The starting design was a 120-residue nanobody directed at the pyrimidine/purine nucleoside phosphorylase of Prochlorococcus marinus. All structures here came from modelling, and the effects on binding were computed from those models rather than measured.

Target sequence: MIQKKTLGVMLEGGYEFKTASRKLMQIHSGKLNVKIEGDQDWTFITEGMDFNVPKNSSFCLEVLELVNYTCSYFDD

Starting nanobody: QVQLVESGGGLVQPGGSLRLSCAASGFLLSKNAMSWVRQAPGEGFEWVSSIGRNGKTYDGDSAKGRFTTSRDDAKNTLYLQMSNLQPEDTGVYYCATSRRRGGIIQFLSWGQGTQVTVSS

This is the structural model for those sequences.
Amino acid sequence: MIQKKTLGVMLEGGYEFKTASRKLMQIHSGKLNVKIEGDQDWTFITEGMDFNVPKNSSFCLEVLELVNYTCSYFDD
Amino acid sequence: QVQLVESGGGLVQPGGSLRLSCAASGFLLSKNAMSWVRQAPGEGFEWVSSIGRNGKTYDGDSAKGRFTTSRDDAKNTLYLQMSNLQPEDTGVYYCATSRRRGGIIQFLSWGQGTQVTVSS
């Protein structure tokens, strides 16, 4: 399905999001820890890495260094 | 129809200066938060700086102490004054409308970009 993309930055801090559609987060710079609903532990993500979040789910972020990112949205 | 056109890029030597312009049409810059974003060859986008509707500026690490973002509401034009340019500043510079939601800055509408090349 055709996807929408957004670019942005996240400043240092904690964040919680809910997802309506599946998302791919691509990290272009910075550092964060992510914990997706159902995970037991946080995963460290940095420049050049990505992570997927299922639709109808949630995830938490702890941004350690300012993050530049692309978020892709999927209708599947 | 919203349009953003960047200009003022070019070739400069290390330590040099450039002033980039972003002419807006179809909307008022004073009613929007605006950002400068750049992309080096083969790399992802890097946030450079933002200016809010109230004129307050926010700078990324690459811009602090060297770049100044400003806006001329009468000319509906956004500016980026760059000084002490280095080879790592080489890239395509875009202006974009943006939206801040807490600690998140999201880039919405983009111009086509202007090339800045810093080389000896």

Residues are numbered sequentially along each chain, without an antibody numbering scheme. The nanobody's CDR3 loop lay along a target strand, with the backbones of G103, I105 and F107 hydrogen-bonded to those of target L11, V9 and L7, respectively. G103 also made a backbone hydrogen bond to target Y15. Among the loop's side chains, I104 rested against target M10, Y15 and F17, I105 against V9, and F107 against L7, G8 and V9.

From the framework, F45 and W110 met target L7, while W47 touched V9 and L66 and made a backbone hydrogen bond to N68.

## Variant 1: I105Y and F107Y

Placing tyrosine at both CDR3 positions, I105Y and F107Y, ranked far worse than the start. Both original residues had paired with the target strand and touched its V9, and the variant could not be placed reliably. Added bulk or polarity may have disturbed that fit, though the pair could not show which change mattered.

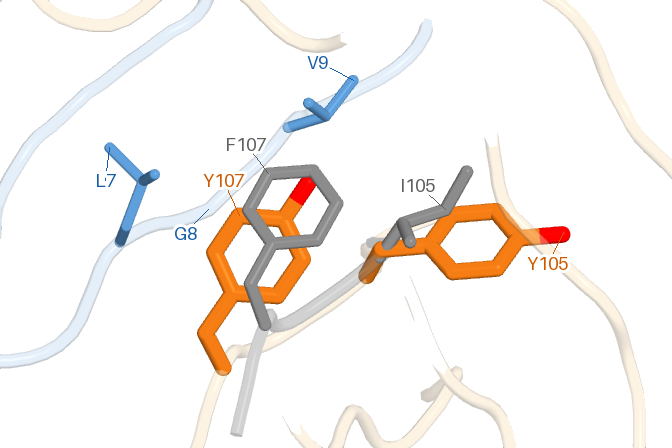
I105Y and F107Y near target L7, G8 and V9, with old side chains in gray, new ones in orange and target residues in blue. Each close-up shows one of several predicted models, with close polar atoms joined by dashes; the text follows the consensus of the predictions, so the two can differ.

## Variant 2: I104K and I105D

With I104K and I105D, predicted affinity was far lower. The two isoleucines had covered target V9, M10, Y15 and F17, and no dependable binding geometry emerged without them. Charged groups are costly to strip of water, and this largely nonpolar surface probably offered little in return.

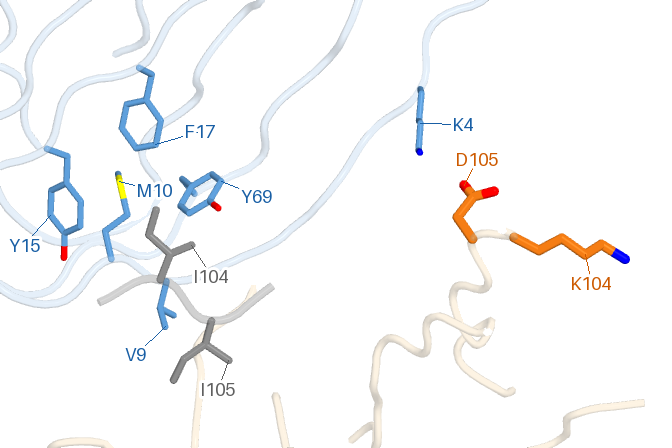
I104K and I105D, laid onto the earlier design's pose, near target V9, M10, Y15 and F17.

## Variant 3: I104P and I105L

The combination of I104P and I105L was predicted to bind far more weakly. Both residues remained nonpolar, yet the docking became uncertain. Proline restricts the backbone, and leucine lacks the beta branch that inclines isoleucine toward strands, so either might have upset the pairing with target V9.

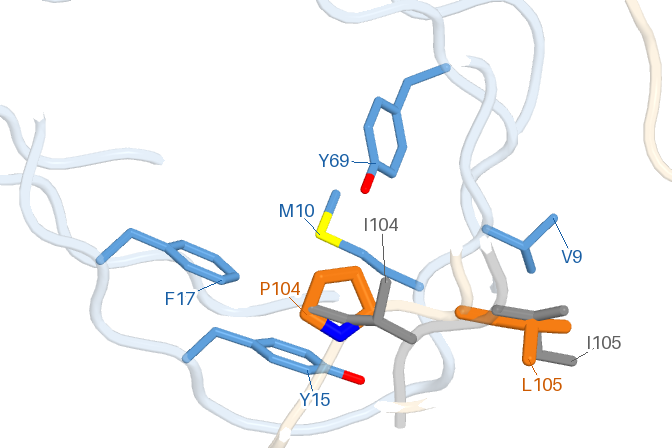
I104P and I105L beside target V9, M10, Y15 and F17.

## Variant 4: M34L and Q106E

A variant carrying M34L in CDR1 and Q106E in CDR3 ranked better and became the working design. Position 34 had no lasting contact with the target in either form. Q106 had only grazed target T6, L7 and G8, whereas E106 settled against T6. That firmer contact was a plausible source of the gain, but an indirect effect of M34L could not be excluded.

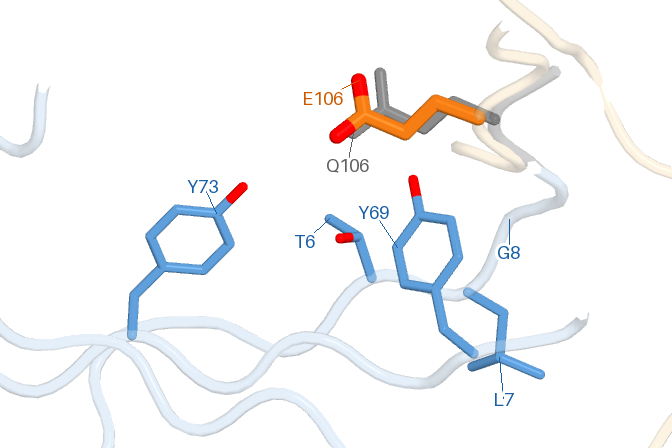
Q106E with target T6, L7, G8, Y69 and Y73.

## Variant 5: K56R

K56R, in CDR2, left predicted affinity essentially unchanged. Neither side chain engaged the target consistently, and the positive charge was conserved, so the interface presumably saw little difference. The working design kept K56.

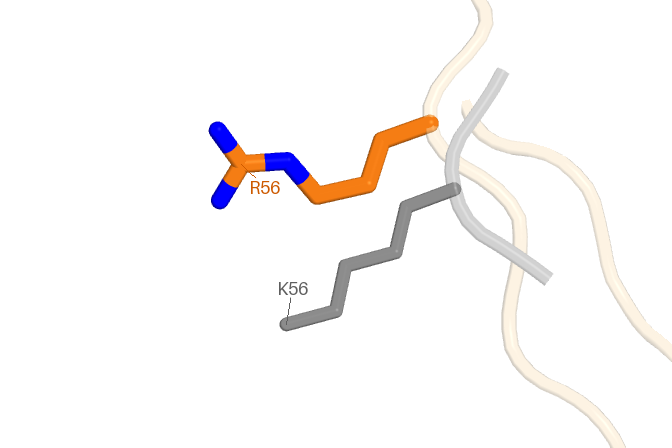
K56R, with no target residue near enough to be drawn.

## Variant 6: I104S and I105L

Together, I104S and I105L ranked far worse than the working design, and the model found no convincing arrangement. Serine is probably too small and polar to replace isoleucine against target M10, Y15 and F17. However, I105L was shared with variant 3 and could have contributed both times.

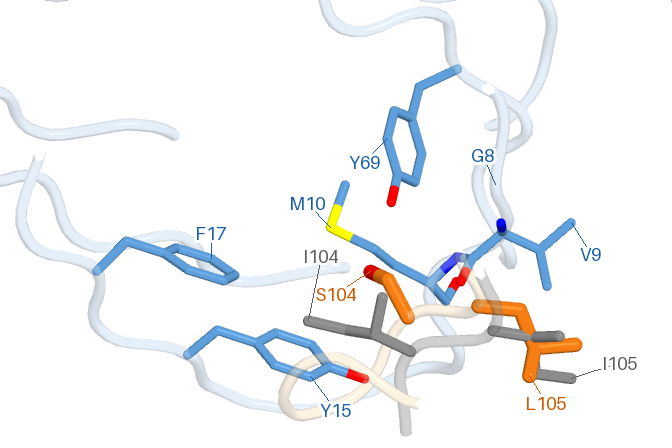
I104S and I105L, superimposed on the earlier design's pose, with target V9, M10, Y15 and F17.

## Variant 7: G103N and F107K

Predicted binding was far worse with G103N and F107K. These changes struck both ends of the paired CDR3 segment, and its placement became unreliable. Asparagine may have restricted the backbone that bonded to target L11 and Y15, while lysine brought a charge where a ring had covered L7, G8 and V9.

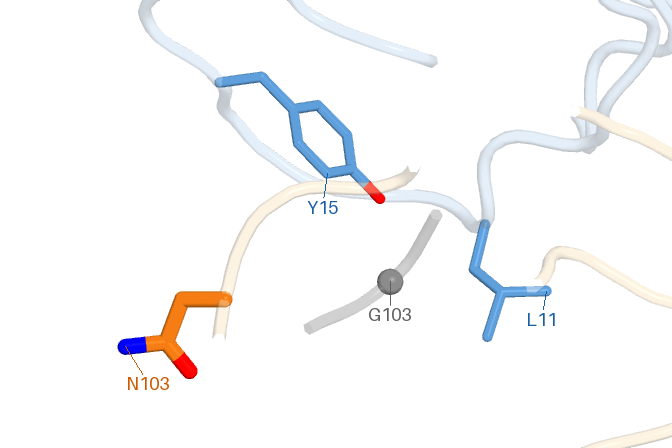
G103N, laid onto the earlier design's pose, beside target L11 and Y15.

## Variant 8: I105E and F107L

Introducing I105E and F107L lowered predicted affinity greatly. No trustworthy complex remained to inspect. Glutamate would have put a charge against target V9, and leucine would have offered a smaller surface than phenylalanine to L7 and G8, so either could have been responsible.

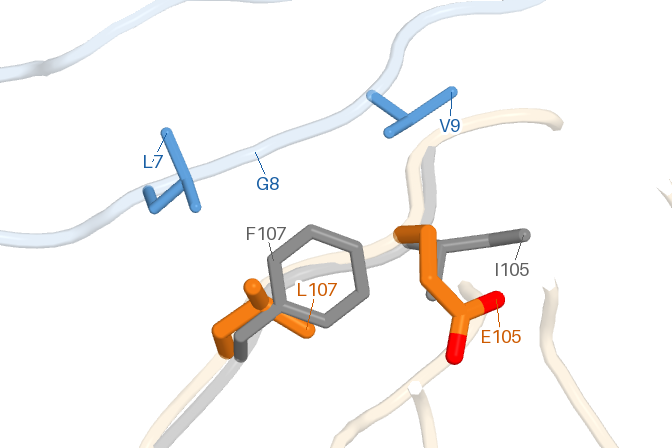
I105E and F107L against target L7, G8 and V9.

## Variant 9: I105R

I105R alone was predicted to bind far more weakly. The isoleucine had supplied both backbone pairing and side-chain contact with target V9, and with arginine the nanobody had no well-defined position. A long, charged side chain seemed a poor match for this nonpolar spot.

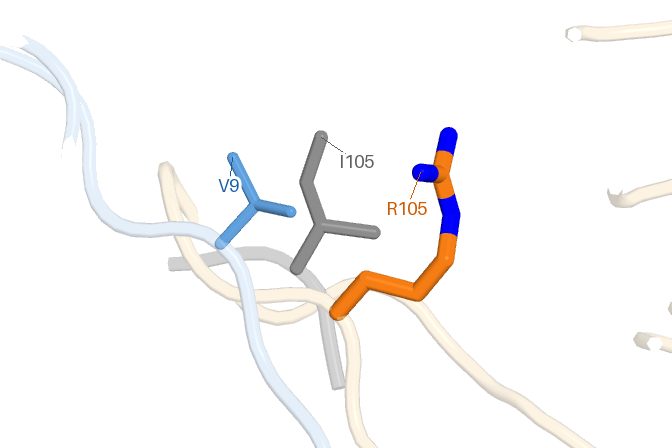
I105R next to target V9.

## Variant 10: F107Y

On its own, F107Y ranked better, and it was carried forward. Tyrosine kept the backbone bond to target L7 and the packing on L7 and G8, but gave up V9. The bond from nanobody W47 to target N68, which had lapsed in the working design, returned. The new hydroxyl had no evident partner, so the contacts did not fully explain the gain. The result did suggest that I105Y had been the liability in variant 1.

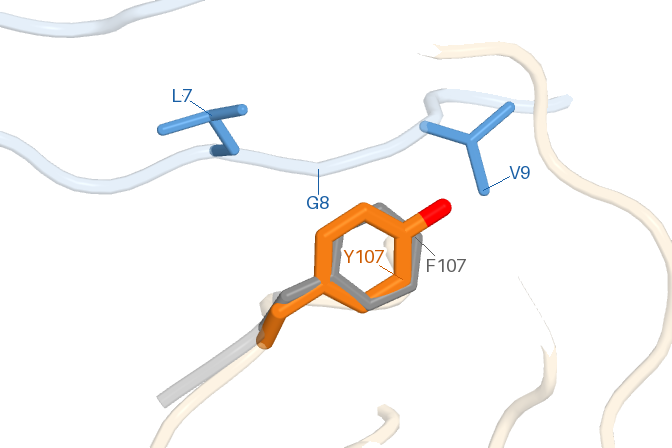
F107Y alongside target L7, G8 and V9.

## Variant 11: R100L

Predicted affinity rose with R100L, which joined the working design. This CDR3 arginine had only brushed target L11, and leucine made no persistent contact at all. The bond from nanobody W47 to target N68 disappeared again, so it was apparently dispensable. Removing a charge near a nonpolar residue may have helped, but no new contact accounted for the improvement.

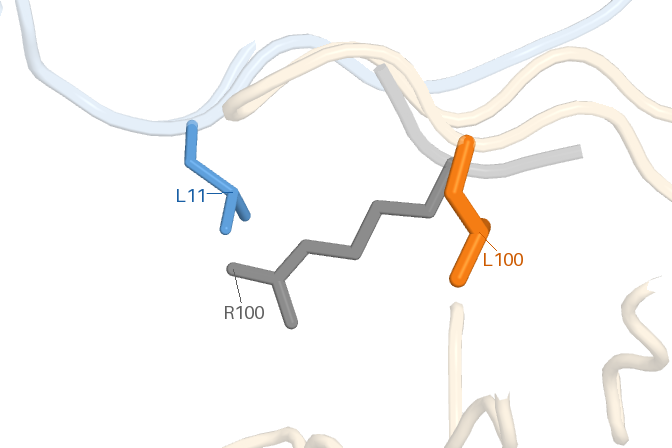
R100L in the vicinity of target L11.

## Variant 12: R53K and I104M

The variant with R53K and I104M was predicted to bind more tightly, and both changes were kept. Position 53, in CDR2, had no stable contact before or after. M104 retained target M10 and F17 and exchanged Y15 for Y69. Its neighbour I105 gained packing on target L11 and a backbone hydrogen bond to Y69.

Flexible, nonpolar methionine may have let the loop seat more closely, although it was not tested apart from R53K. The gain came even though nanobody R99 now lay near the like charge of target K4.

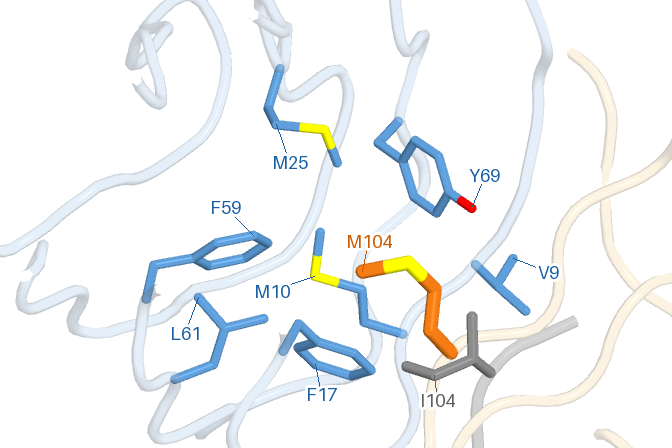
I104M among target V9, M10, F17, M25, L61 and Y69.

## Variant 13: G103Y and I105W

G103Y combined with I105W ranked far below the working design. G103 had bonded to the backbone of target L11, and I105 had fitted against V9 and L11. With two large rings in their place the docking was unresolved, possibly because they crowded the paired backbones apart.

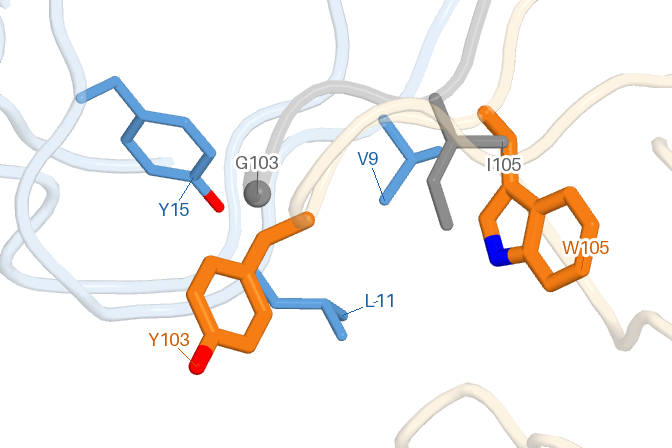
G103Y and I105W near target V9, L11 and Y15.

## Variant 14: Y107N

With Y107N, the nanobody was predicted to bind worse. Asparagine preserved the backbone hydrogen bond to target L7 but lost the packing on L7 and G8. This separated the residue's two roles and suggested that the ring mattered beyond backbone pairing. Glycine leaves an open patch on a strand, which a flat aromatic side chain can cover well.

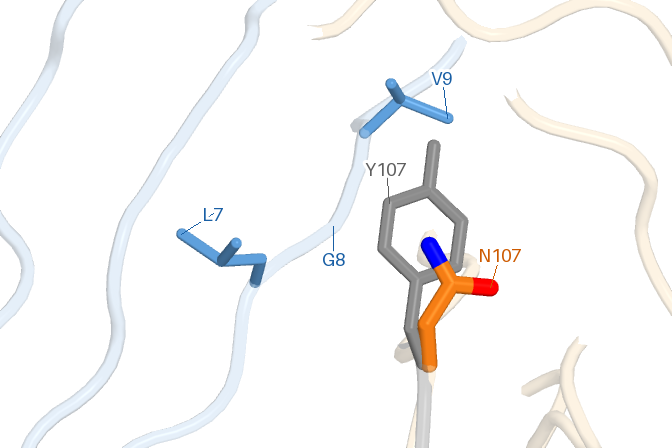
Y107N facing target L7, G8 and V9.

## Variant 15: R101Y and Y107R

Predicted affinity fell steeply with R101Y and Y107R, both in CDR3. R101 had been lying against target F17, and Y107 against L7 and G8, but the variant gave no credible complex. Replacing the ring at 107 with a charge was a likely cost, though the share due to R101Y remained unknown.

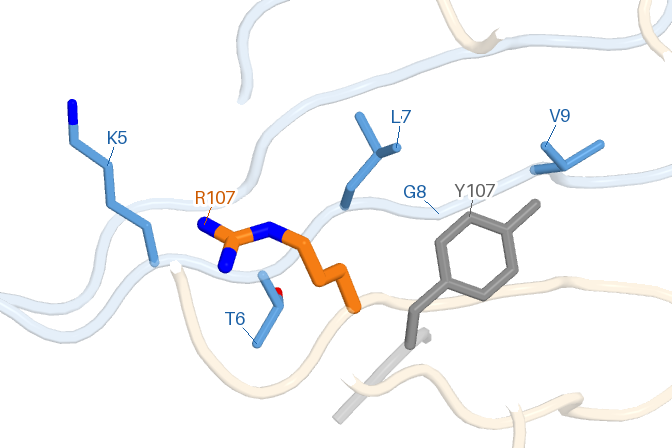
Y107R by the target stretch from K5 to V9.

## Variant 16: E106Y

The single change E106Y ranked far worse. In the working design, E106 packed on target T6 and hydrogen-bonded to T6 and Y73. Tyrosine kept the packing but lost both bonds, and the link from nanobody I105 to target Y69 went too. Relief of the like-charge approach between nanobody R99 and target K4 did not compensate. A carboxylate able to accept bonds from two hydroxyls appeared to suit this polar spot.

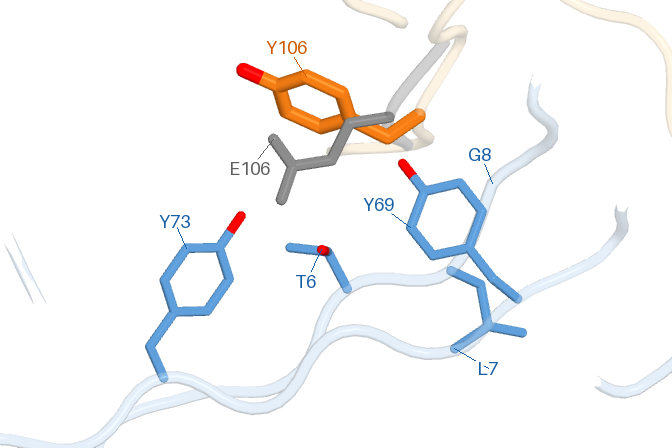
E106Y with target T6, L7, G8, Y69 and Y73.

## Variant 17: I105N

The I105N variant was predicted to bind far more weakly, and its position on the target was uncertain. Asparagine is close to isoleucine in size and carries no charge. The loss therefore pointed to polarity or poor strand preference at a site that had packed on target V9 and L11.

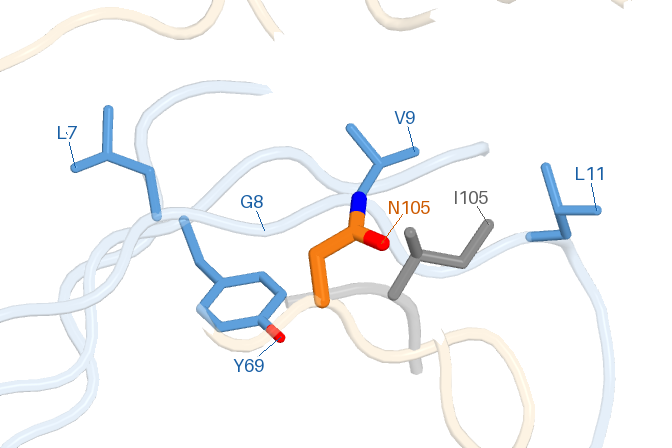
I105N near target L7, V9, L11 and Y69.

## Variant 18: I105E

I105E, this time alone, gave far lower predicted affinity. Again no reliable complex formed, and glutamate needed no help from F107L, its companion in variant 8, to cause a large loss. Positive, neutral polar and negative replacements had all fared alike, consistent with a need for nonpolar contact at target V9 and L11.

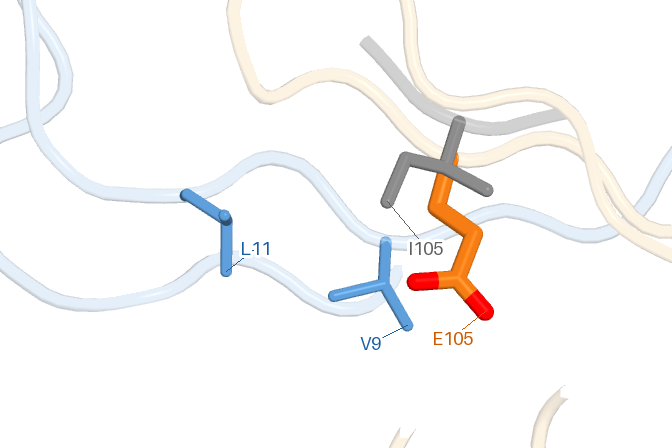
I105E beside target V9 and L11.

## What the predictions favored

The best design overall was variant 12, which carried M34L, R53K, R100L, I104M, Q106E and F107Y. It ranked far better than the start, and its interface was modelled with confidence.

Final nanobody: QVQLVESGGGLVQPGGSLRLSCAASGFLLSKNALSWVRQAPGEGFEWVSSIGKNGKTYDGDSAKGRFTTSRDDAKNTLYLQMSNLQPEDTGVYYCATSRLRGGMIEYLSWGQGTQVTVSS

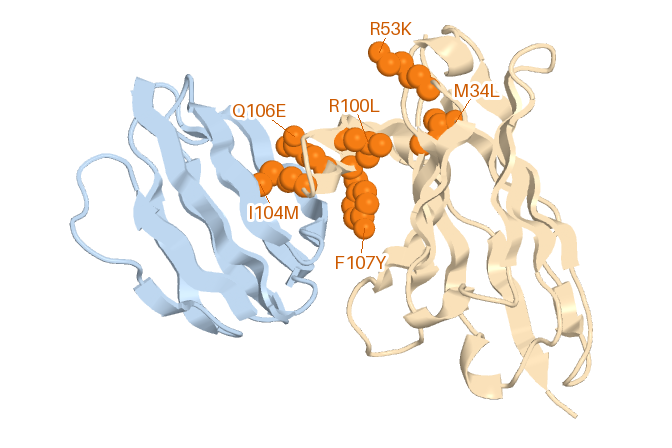
The whole final complex, with the target in pale blue, the nanobody in pale orange and side chains that differ from the start as orange spheres.

The predictions favored a CDR3 whose positions 103, 105 and 107 paired with the backbone of target L11, V9 and L7. Framework F45, W47 and W110, never varied, added nonpolar cover around the same residues.

Along that segment, the preferred side chains were nonpolar methionine at 104 against target M10, F17 and Y69, isoleucine at 105 against V9 and L11, hydrogen-bonding glutamate at 106 toward T6 and Y73, and an aromatic ring, preferably tyrosine, at 107 over L7 and G8. Keeping glycine at 103 looked prudent, although it was only replaced alongside other changes. Leucine was favored over arginine at 100, for reasons the contacts left unclear.

The predictions argued most strongly against polar or charged residues at 105, where no variant with any replacement held up, and against tyrosine at 106. Giving up the ring at 107 was also disfavored, as were, less certainly, proline, serine or lysine at 104.